The target is 2-amino-4-hydroxy-6-hydroxymethyldihydropteridine pyrophosphokinase from an Aquificota bacterium.

Target sequence: MATVYISLGSNMGSRLANCLTALERMEGFGIKVEKGSPWFLSEPLGLPQPWFINAVARTYTLMSPHTLLHRLQEIEREMGRKTKGTGGPRIIDLDIILYDRIVLTTPWLTLPHPRFRERRFVLEPLVTLAPRLKDPLTGLTAQELLEKCQDPSRVIPLKTVGKDLEIGGLDRPAHPERLPRAFWCRL

Starting binder: DERREELEAAERIMERRVRRIRNPEGKEKGRRTLKRFRRYMKEGEDDPASVVWEVILLDFSSRRFLAR

In silico complex, binder last:
């Protein structure tokens, strides 16, 4: 049985509901969710696009890495057929971040995920789950990777937004000339 | 508002999941968890992230999988 960290994201439609649907479908394939990170809103690098909702799940599976990849892709395809975005937003993204301590490179799958180290929306949730989890390629912990991460995108816990800020995206620009303007989701 | 619609969509999924739980103890815990989520929707007091994961983790079939 393998321990697998899976990143979930959505910036189209009912984002939290989309992620919940994906989690249910994962369980239907025998992917057992053990624990999840907090939910985050993450800033898209393009304009205009809705912000993503993101989280990382720690899961267990008996599936091989390639079988797991195929099942996750099947979930994405089935969910995307209903709400095909035009040129940007995605109803659901499911990425394998780490599969045990396996380092694997095939034409179809690279483990650990080749870009997770440069993605704040993966690292912020991952640190909440496993701050001392080591990346088998670099030897760095998730916390150390986050400290070195140069991704300028904002990643904000949903709890902070729901409790202290009005939702609509970010409810106020801090300073127009110094910060990217946050764009609220169009569902 | 758009935030409320997203939360209501999530609520419907969680409610459906709780109704399908066959383990009575799990079902009762699921009902309490859903009540907390509904309170968040009305009052904004709790962390929705923790509530969502609690519903996902309350499945007797998932417990059977882990027991191996």
């Amino acid at each position: 049985m393998a321990t697998v960290y899976i990143s979930l994201g959505s910036n189209m439609g009912s984002r939290l509901a989309n992620c919940l649907t994906a989690l249910e479908r994962m369980e239907g394939f025998g992917i057992k969710v053990e624990k999840g990170s907090p939910w985050f809103l993450s800033e898209p690098l393009g304009l205009p696009q809705p912000w993503f909702i993101n989280a990382v799940a720690r899961t267990y599976t008996l599936m091989s890495p390639h079988t797991l990849l195929h099942r996750l892709q099947e979930i994405e395809r089935e969910m995307g057929r209903k709400t095909k975005g035009t040129g940007g937003p995605r109803i659901i993204d499911l990425d394998i971040i780490l599969y045990d301590r396996i380092v694997l490179t095939t034409p179809w799958l690279t483990l650990p995920h080749p870009r997770f180290r440069e993605r704040r929306f993966v690292l912020e949730p991952l640190v909440t789950l496993a701050p001392r989890l080591k990346d088998p390629l670099t030897g760095l912990t998730a916390q150390e990777l986050l400290e070195k991460c140069q991704d300028p995108s904002r990643v904000i816990p949903l709890k902070t937004v729901g409790k202290d800020l009005e939702i609509g995206g970010l409810d106020r620009p801090a300073h127009p000339e110094r910060l990217p303007r946050a764009f609220w989701c169009r569902l | 508002d758009e935030r409320r619609e997203e939360l209501e969509a999530a609520e419907r999924i969680m409610e459906r999941r709780v109704r399908r739980i066959r383990n009575p103890e799990g079902k009762e815990k699921g009902r309490r968890t859903l009540k907390r989520f509904r309170r968040y929707m009305k009052e904004g007091e709790d962390d929705p992230a923790s509530v969502v994961w609690e519903v996902i983790l309350l499945d007797f079939s998932s417990r059977r999988f882990l027991a191996r």

However plausible they look, all structures and binding effects here are computed, not measured.

Round 1 swaps p.Val52Gln into the starting binder, the first reference. Predicted outcome: it destabilizes the complex. Val52, in the binder's third helix, rests against target Leu16, Leu20 and Trp39, whereas the glutamine variant cannot be placed reliably. A polar amide probably suits this greasy patch poorly. Val52 stays.

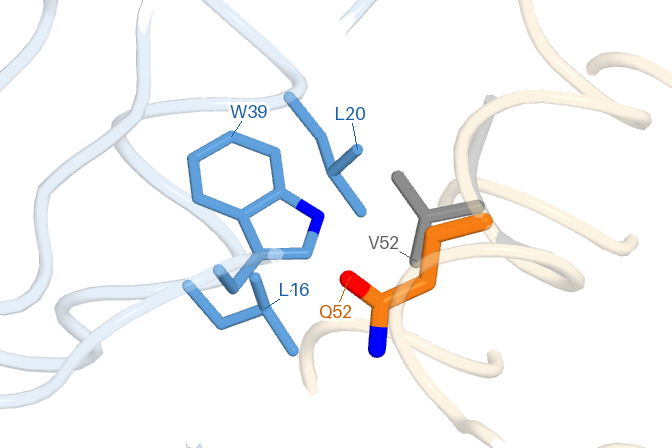
p.Val52Gln beside target Leu16, Leu20 and Trp39, with the old side chain in gray, the new one in orange and target residues in blue. Only one of the repeated predictions is pictured each time, with dashes for its possible hydrogen bonds; only those that persist from model to model count as bonds in the text.

Round 2 tries p.Leu7Ile/p.Glu45Lys. In silico, affinity declines relative to the reference. Binder Leu7, in the first helix, only grazes target Leu16, and loop residue Glu45 only grazes target Lys163. Neither replacement keeps a consistent contact. Such marginal contacts explain little, and the cost cannot be assigned to either swap. Both are dropped.

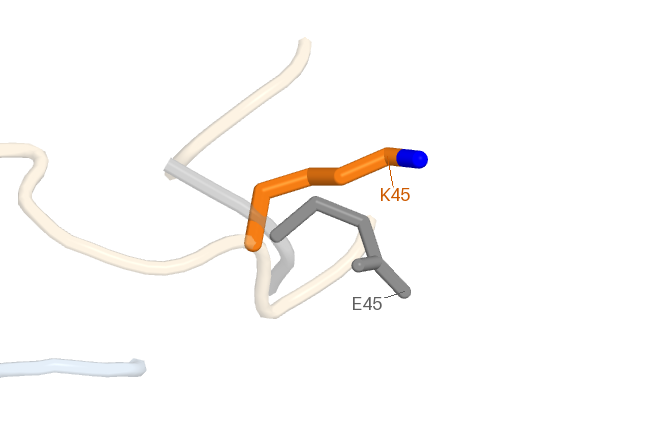
p.Glu45Lys, with the old binder laid onto the new pose and no target residue near enough to draw.

Round 3 tests p.Glu6Trp/p.Arg17Asn. This sequence is predicted to bind far more loosely. In the binder's first helix, Glu6 forms a salt bridge and a backbone hydrogen bond with target Arg15 and touches Ser14 and Leu187. Binder Arg17 pairs with target Glu24 and Glu27. The variant has no trustworthy pose. Losing charge pairs at two sites is a likely cause, though their shares are unknown. The reference stands.

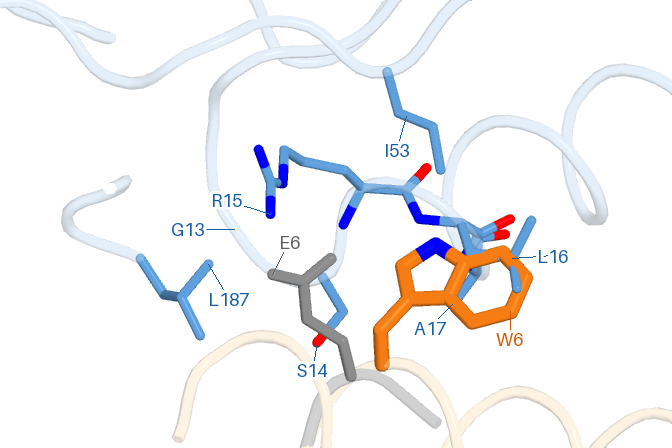
p.Glu6Trp laid onto the earlier pose, among target residues including Ser14, Arg15 and Leu187.

In round 4, with p.Asp59Phe, the binder's modelled hold loosens. Loop residue Asp59 lies close to target Glu27, so removing its charge might seem helpful, yet the phenylalanine variant docks uncertainly. The contacts do not explain this; perhaps the loop needs a small polar residue. Asp59 stays.

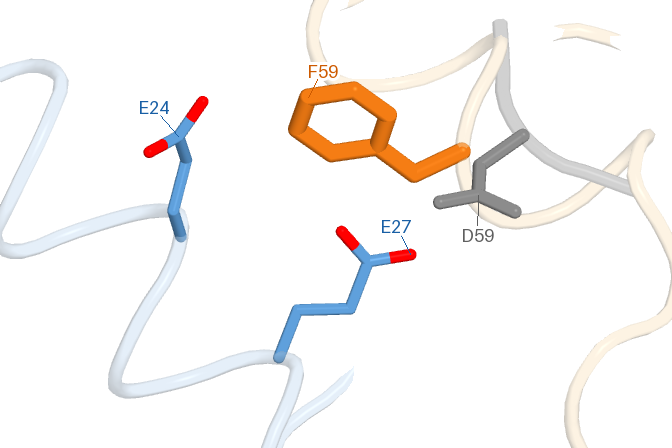
p.Asp59Phe near target Glu24 and Glu27.

In round 5, p.Ala10Gly in the binder's first helix strongly disfavors predicted binding. The alanine methyl sits against target Leu16, and without it no dependable pose emerges. Glycine removes that nonpolar contact and tends to weaken helices, and either effect could matter. The swap is discarded.

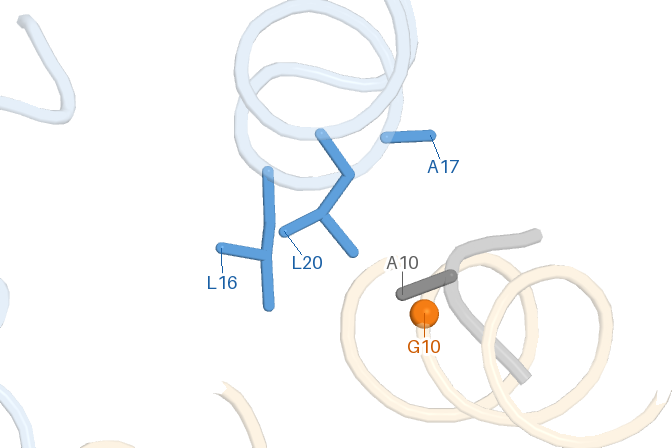
p.Ala10Gly facing target Leu16, Ala17 and Leu20.

Round 6 brings p.Met14Ser/p.Arg16Lys, which pushes computed binding sharply downward. In the binder's first helix, Met14 brushes target Leu20 and Arg16 forms a salt bridge with target Glu24. The variant's placement is unreliable. Lysine keeps the charge but offers fewer hydrogen bonds, while serine gives up nonpolar bulk and helix propensity. Either could be responsible, and neither is kept.

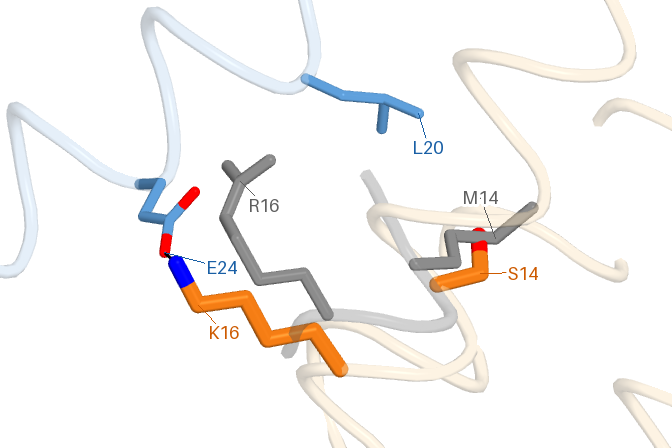
p.Met14Ser/p.Arg16Lys with target Leu20 and Glu24.

Round 7 is p.Leu66Phe. Predicted outcome: the complex is about as stable as before. Neither side chain, in the binder's fourth helix, makes lasting contact with the target, which fits the neutral result. Binder Phe60 newly meets target Glu27, to no evident benefit. The reference is unchanged.

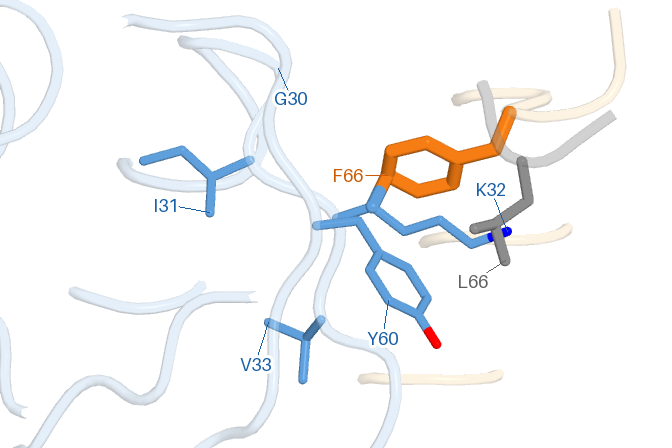
p.Leu66Phe with target Gly30, Ile31, Lys32, Val33 and Tyr60.

Round 8 tries p.Glu6Asp. In silico, affinity falls below that of the reference. Binder Glu6 engages both the side chain and the backbone of target Arg15, while the aspartate variant finds no convincing pose. The charge is the same but the side chain is one carbon shorter, suggesting that reach matters as well as charge. Glu6 stays.

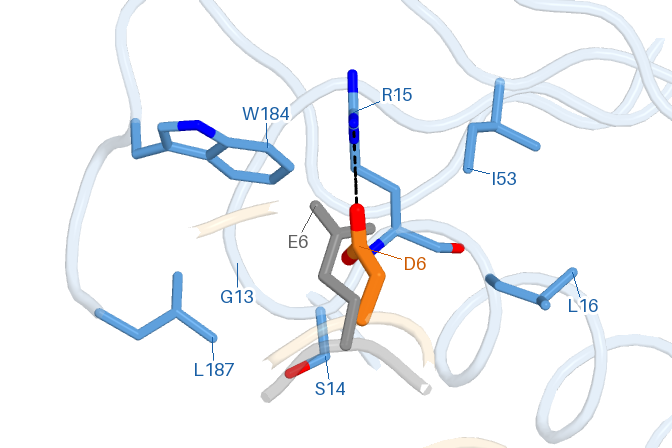
p.Glu6Asp among target residues including Ser14, Arg15, Leu16 and Ile53.

Round 9 tests p.Leu7Tyr. This sequence is predicted to bind more tightly. Where leucine only skimmed target Leu16, the tyrosine settles against it. Binder Phe60 also meets target Glu27, while binder Pro48 and Ala49 lose touch with target Leu158 and Pro38, respectively. The larger ring probably spans a gap that neither leucine nor isoleucine fills. This variant becomes the reference.

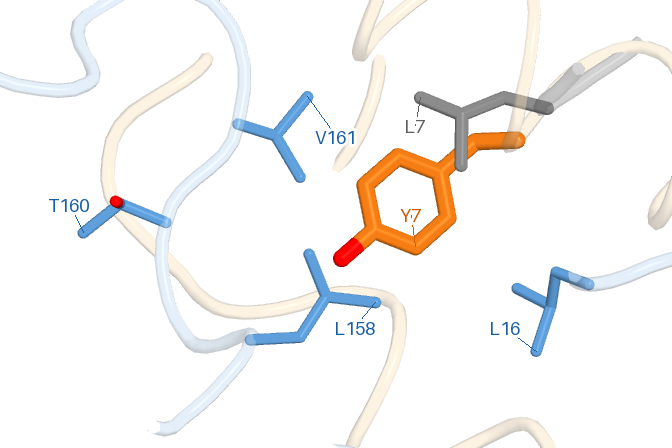
p.Leu7Tyr with target Leu16, Leu158, Thr160 and Val161.

In round 10, with p.Ala49Phe added to the Tyr7 reference, the modelled hold loosens. Ala49, in the binder's third helix, touches just target Trp39. Phenylalanine also reaches target Leu16 and Leu158, but the binder shifts position. The ring may be wedging the partners out of their better fit despite the extra contacts. It is not kept.

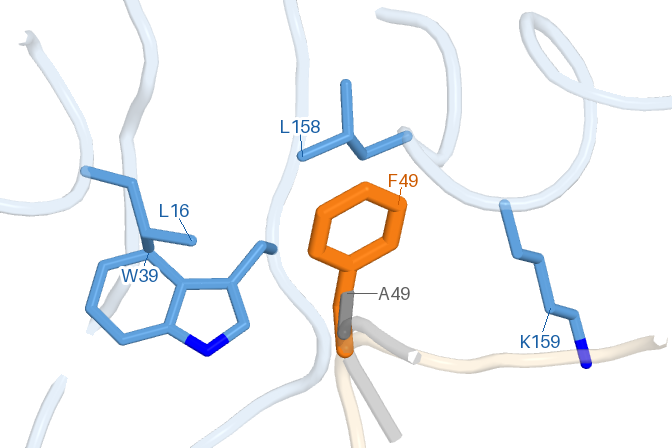
p.Ala49Phe with target Leu16, Trp39, Leu158 and Lys159.

In round 11, p.Ala10Asp in the binder's first helix weighs heavily against predicted binding. The alanine's contact with target Leu16 gives way to an uncertain pose. Aspartate would press a charge against a nonpolar side chain and, like glycine, is a poor helix former. Both results suggest a need for a small, nonpolar, helix-friendly residue. Ala10 stays.

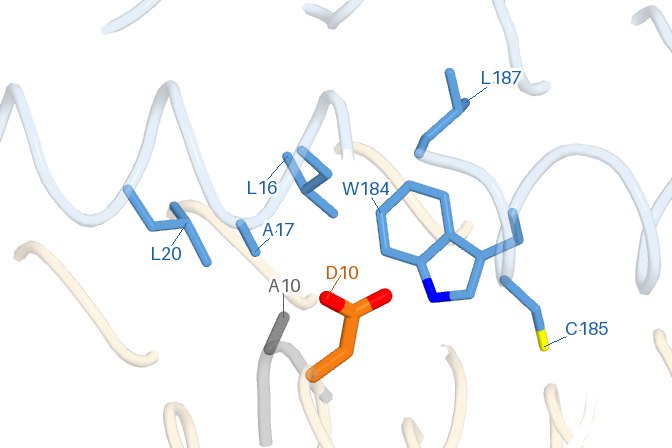
p.Ala10Asp near target residues including Leu16, Ala17 and Leu20.

Round 12 brings p.Ala49Met, which drives computed binding steeply downward. Like phenylalanine, methionine extends beyond target Trp39 to Leu16 and Leu158, and binder Phe65 gains a contact with target Lys32. Even a flexible large side chain seems unwelcome here, although the contacts do not show why it fares so badly. The swap is dropped.

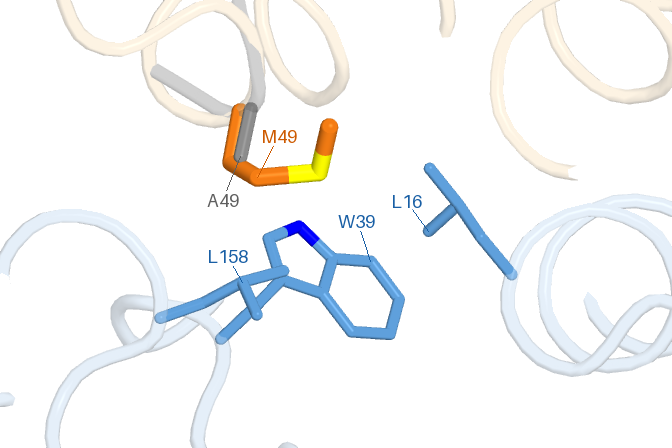
p.Ala49Met with target Leu16, Trp39 and Leu158.

Round 13 is p.Ala49Ser. Predicted outcome: it stabilizes the complex. Where alanine simply leaned on target Trp39, serine hydrogen-bonds to that residue's backbone and touches target Pro38. The pose moves, bringing binder Phe37 to target Leu16 and binder Pro48 back to target Leu158. Binder Glu6 loses some contact with target Arg15 and Leu16, as does binder Leu57 with target Glu34. Serine probably helps by adding a hydrogen bond without the bulk of phenylalanine or methionine. The reference now carries Tyr7 and Ser49.

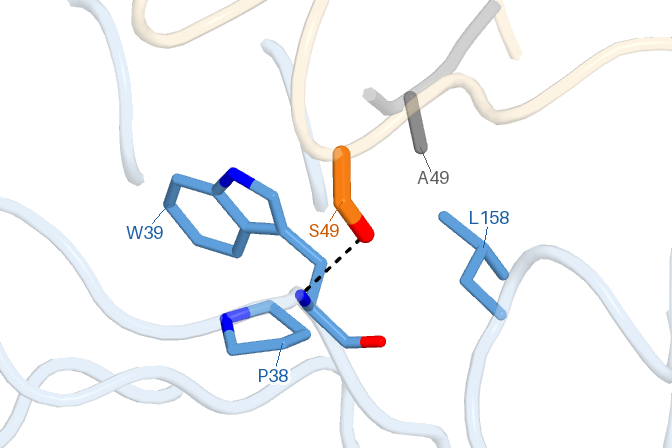
p.Ala49Ser with target Pro38, Trp39 and Leu158.

Round 14 tries p.Tyr40Pro/p.Leu57Ile. In silico, affinity drops far below that of the reference. Tyr40, in the binder's second helix, lightly touches target Leu158, Gly162 and Leu187, and Leu57, in the third, lies on target Val33. The variant cannot be docked with any certainty. Helix-breaking proline is the natural suspect, but the branched isoleucine is not tested alone. Both are discarded.

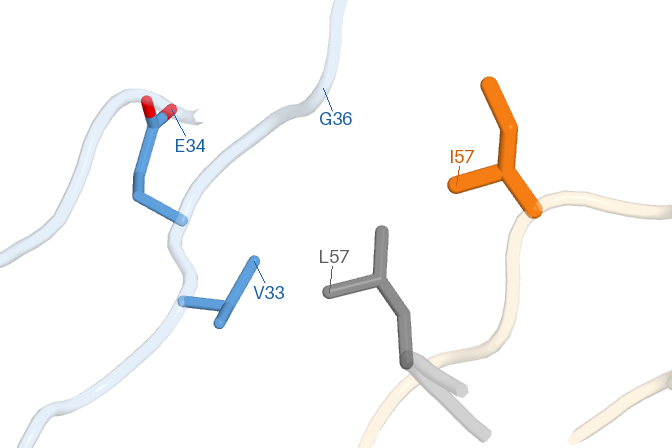
p.Leu57Ile laid onto the earlier pose, beside target Val33, Glu34 and Gly36.

Round 15 tests p.Arg3Ile/p.Leu57Arg. This sequence is predicted to bind more tightly. In the binder's first helix, Arg3 touched target Leu187, whereas Ile3 nestles against target Leu158, Val161 and Trp184. Binder Arg57 trades leucine's contact with target Val33 for hydrogen bonds to the backbone of Val33 and Glu34, and lies along Glu34.

The pose shifts again. Binder Glu6 recovers its contacts with target Arg15 and Leu16 and adds Ile53, while binder Ala10, Phe37 and Pro48 lose target Ala17, Leu16 and Leu158, respectively. Both swaps look chemically apt, one filling a hydrophobic patch and the other bonding to a strand's backbone, but neither can be credited separately. Both are kept.

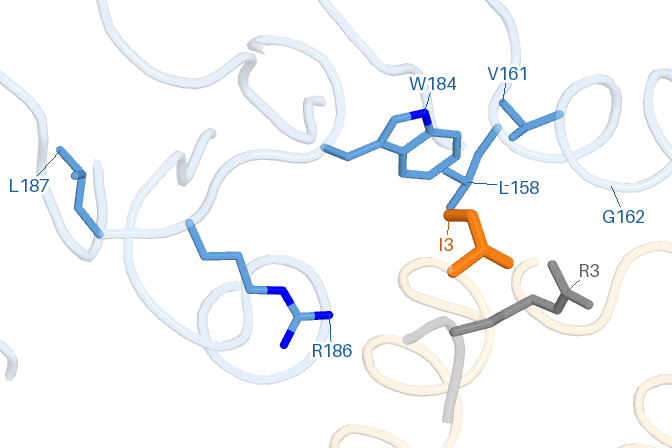
p.Arg3Ile among target residues including Leu158, Val161 and Trp184.

The best design overall is p.Arg3Ile/p.Leu7Tyr/p.Ala49Ser/p.Leu57Arg. It is predicted to bind far better than the starting binder, with a confidently modelled interface.

Final binder: DEIREEYEAAERIMERRVRRIRNPEGKEKGRRTLKRFRRYMKEGEDDPSSVVWEVIRLDFSSRRFLAR

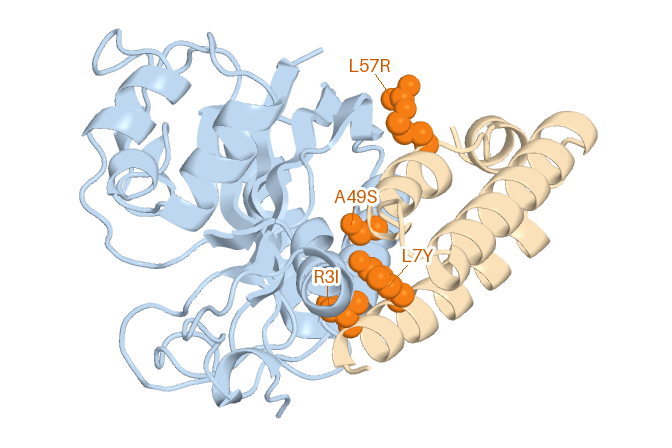
The whole final complex, with the target in pale blue, the binder in pale orange and the side chains that differ from the start as orange spheres.

Against this target, the predictions favor nonpolar residues from the binder's first and third helices over target Leu16, Leu20, Leu23 and Trp39. These include a small Ala10, an aromatic Tyr7 and a compact Val52, together with Ile13, Trp53 and Ile56, which are never varied. Binder Trp53 also hydrogen-bonds to the backbone of target Ser37.

Around this core, they favor a full-length glutamate at binder position 6 for target Arg15, and arginines at binder positions 16, 17 and 20 facing the acidic patch of target Glu24 and Glu27, though none of these arginines is tested alone. Binder position 49 does best with a small residue that can hydrogen-bond to target Trp39. A hydrophobe at binder position 3, by target Leu158, Val161 and Trp184, and an arginine at 57, by the backbone of target Val33 and Glu34, are favored as a pair.

In the binder, the predictions argue against bulk at 49, a polar amide at 52, glycine or aspartate at 10, a shortened acid at 6, phenylalanine at 59 and, probably, proline within a helix. Neither extra contacts nor the removal of a like charge guarantees better predicted binding.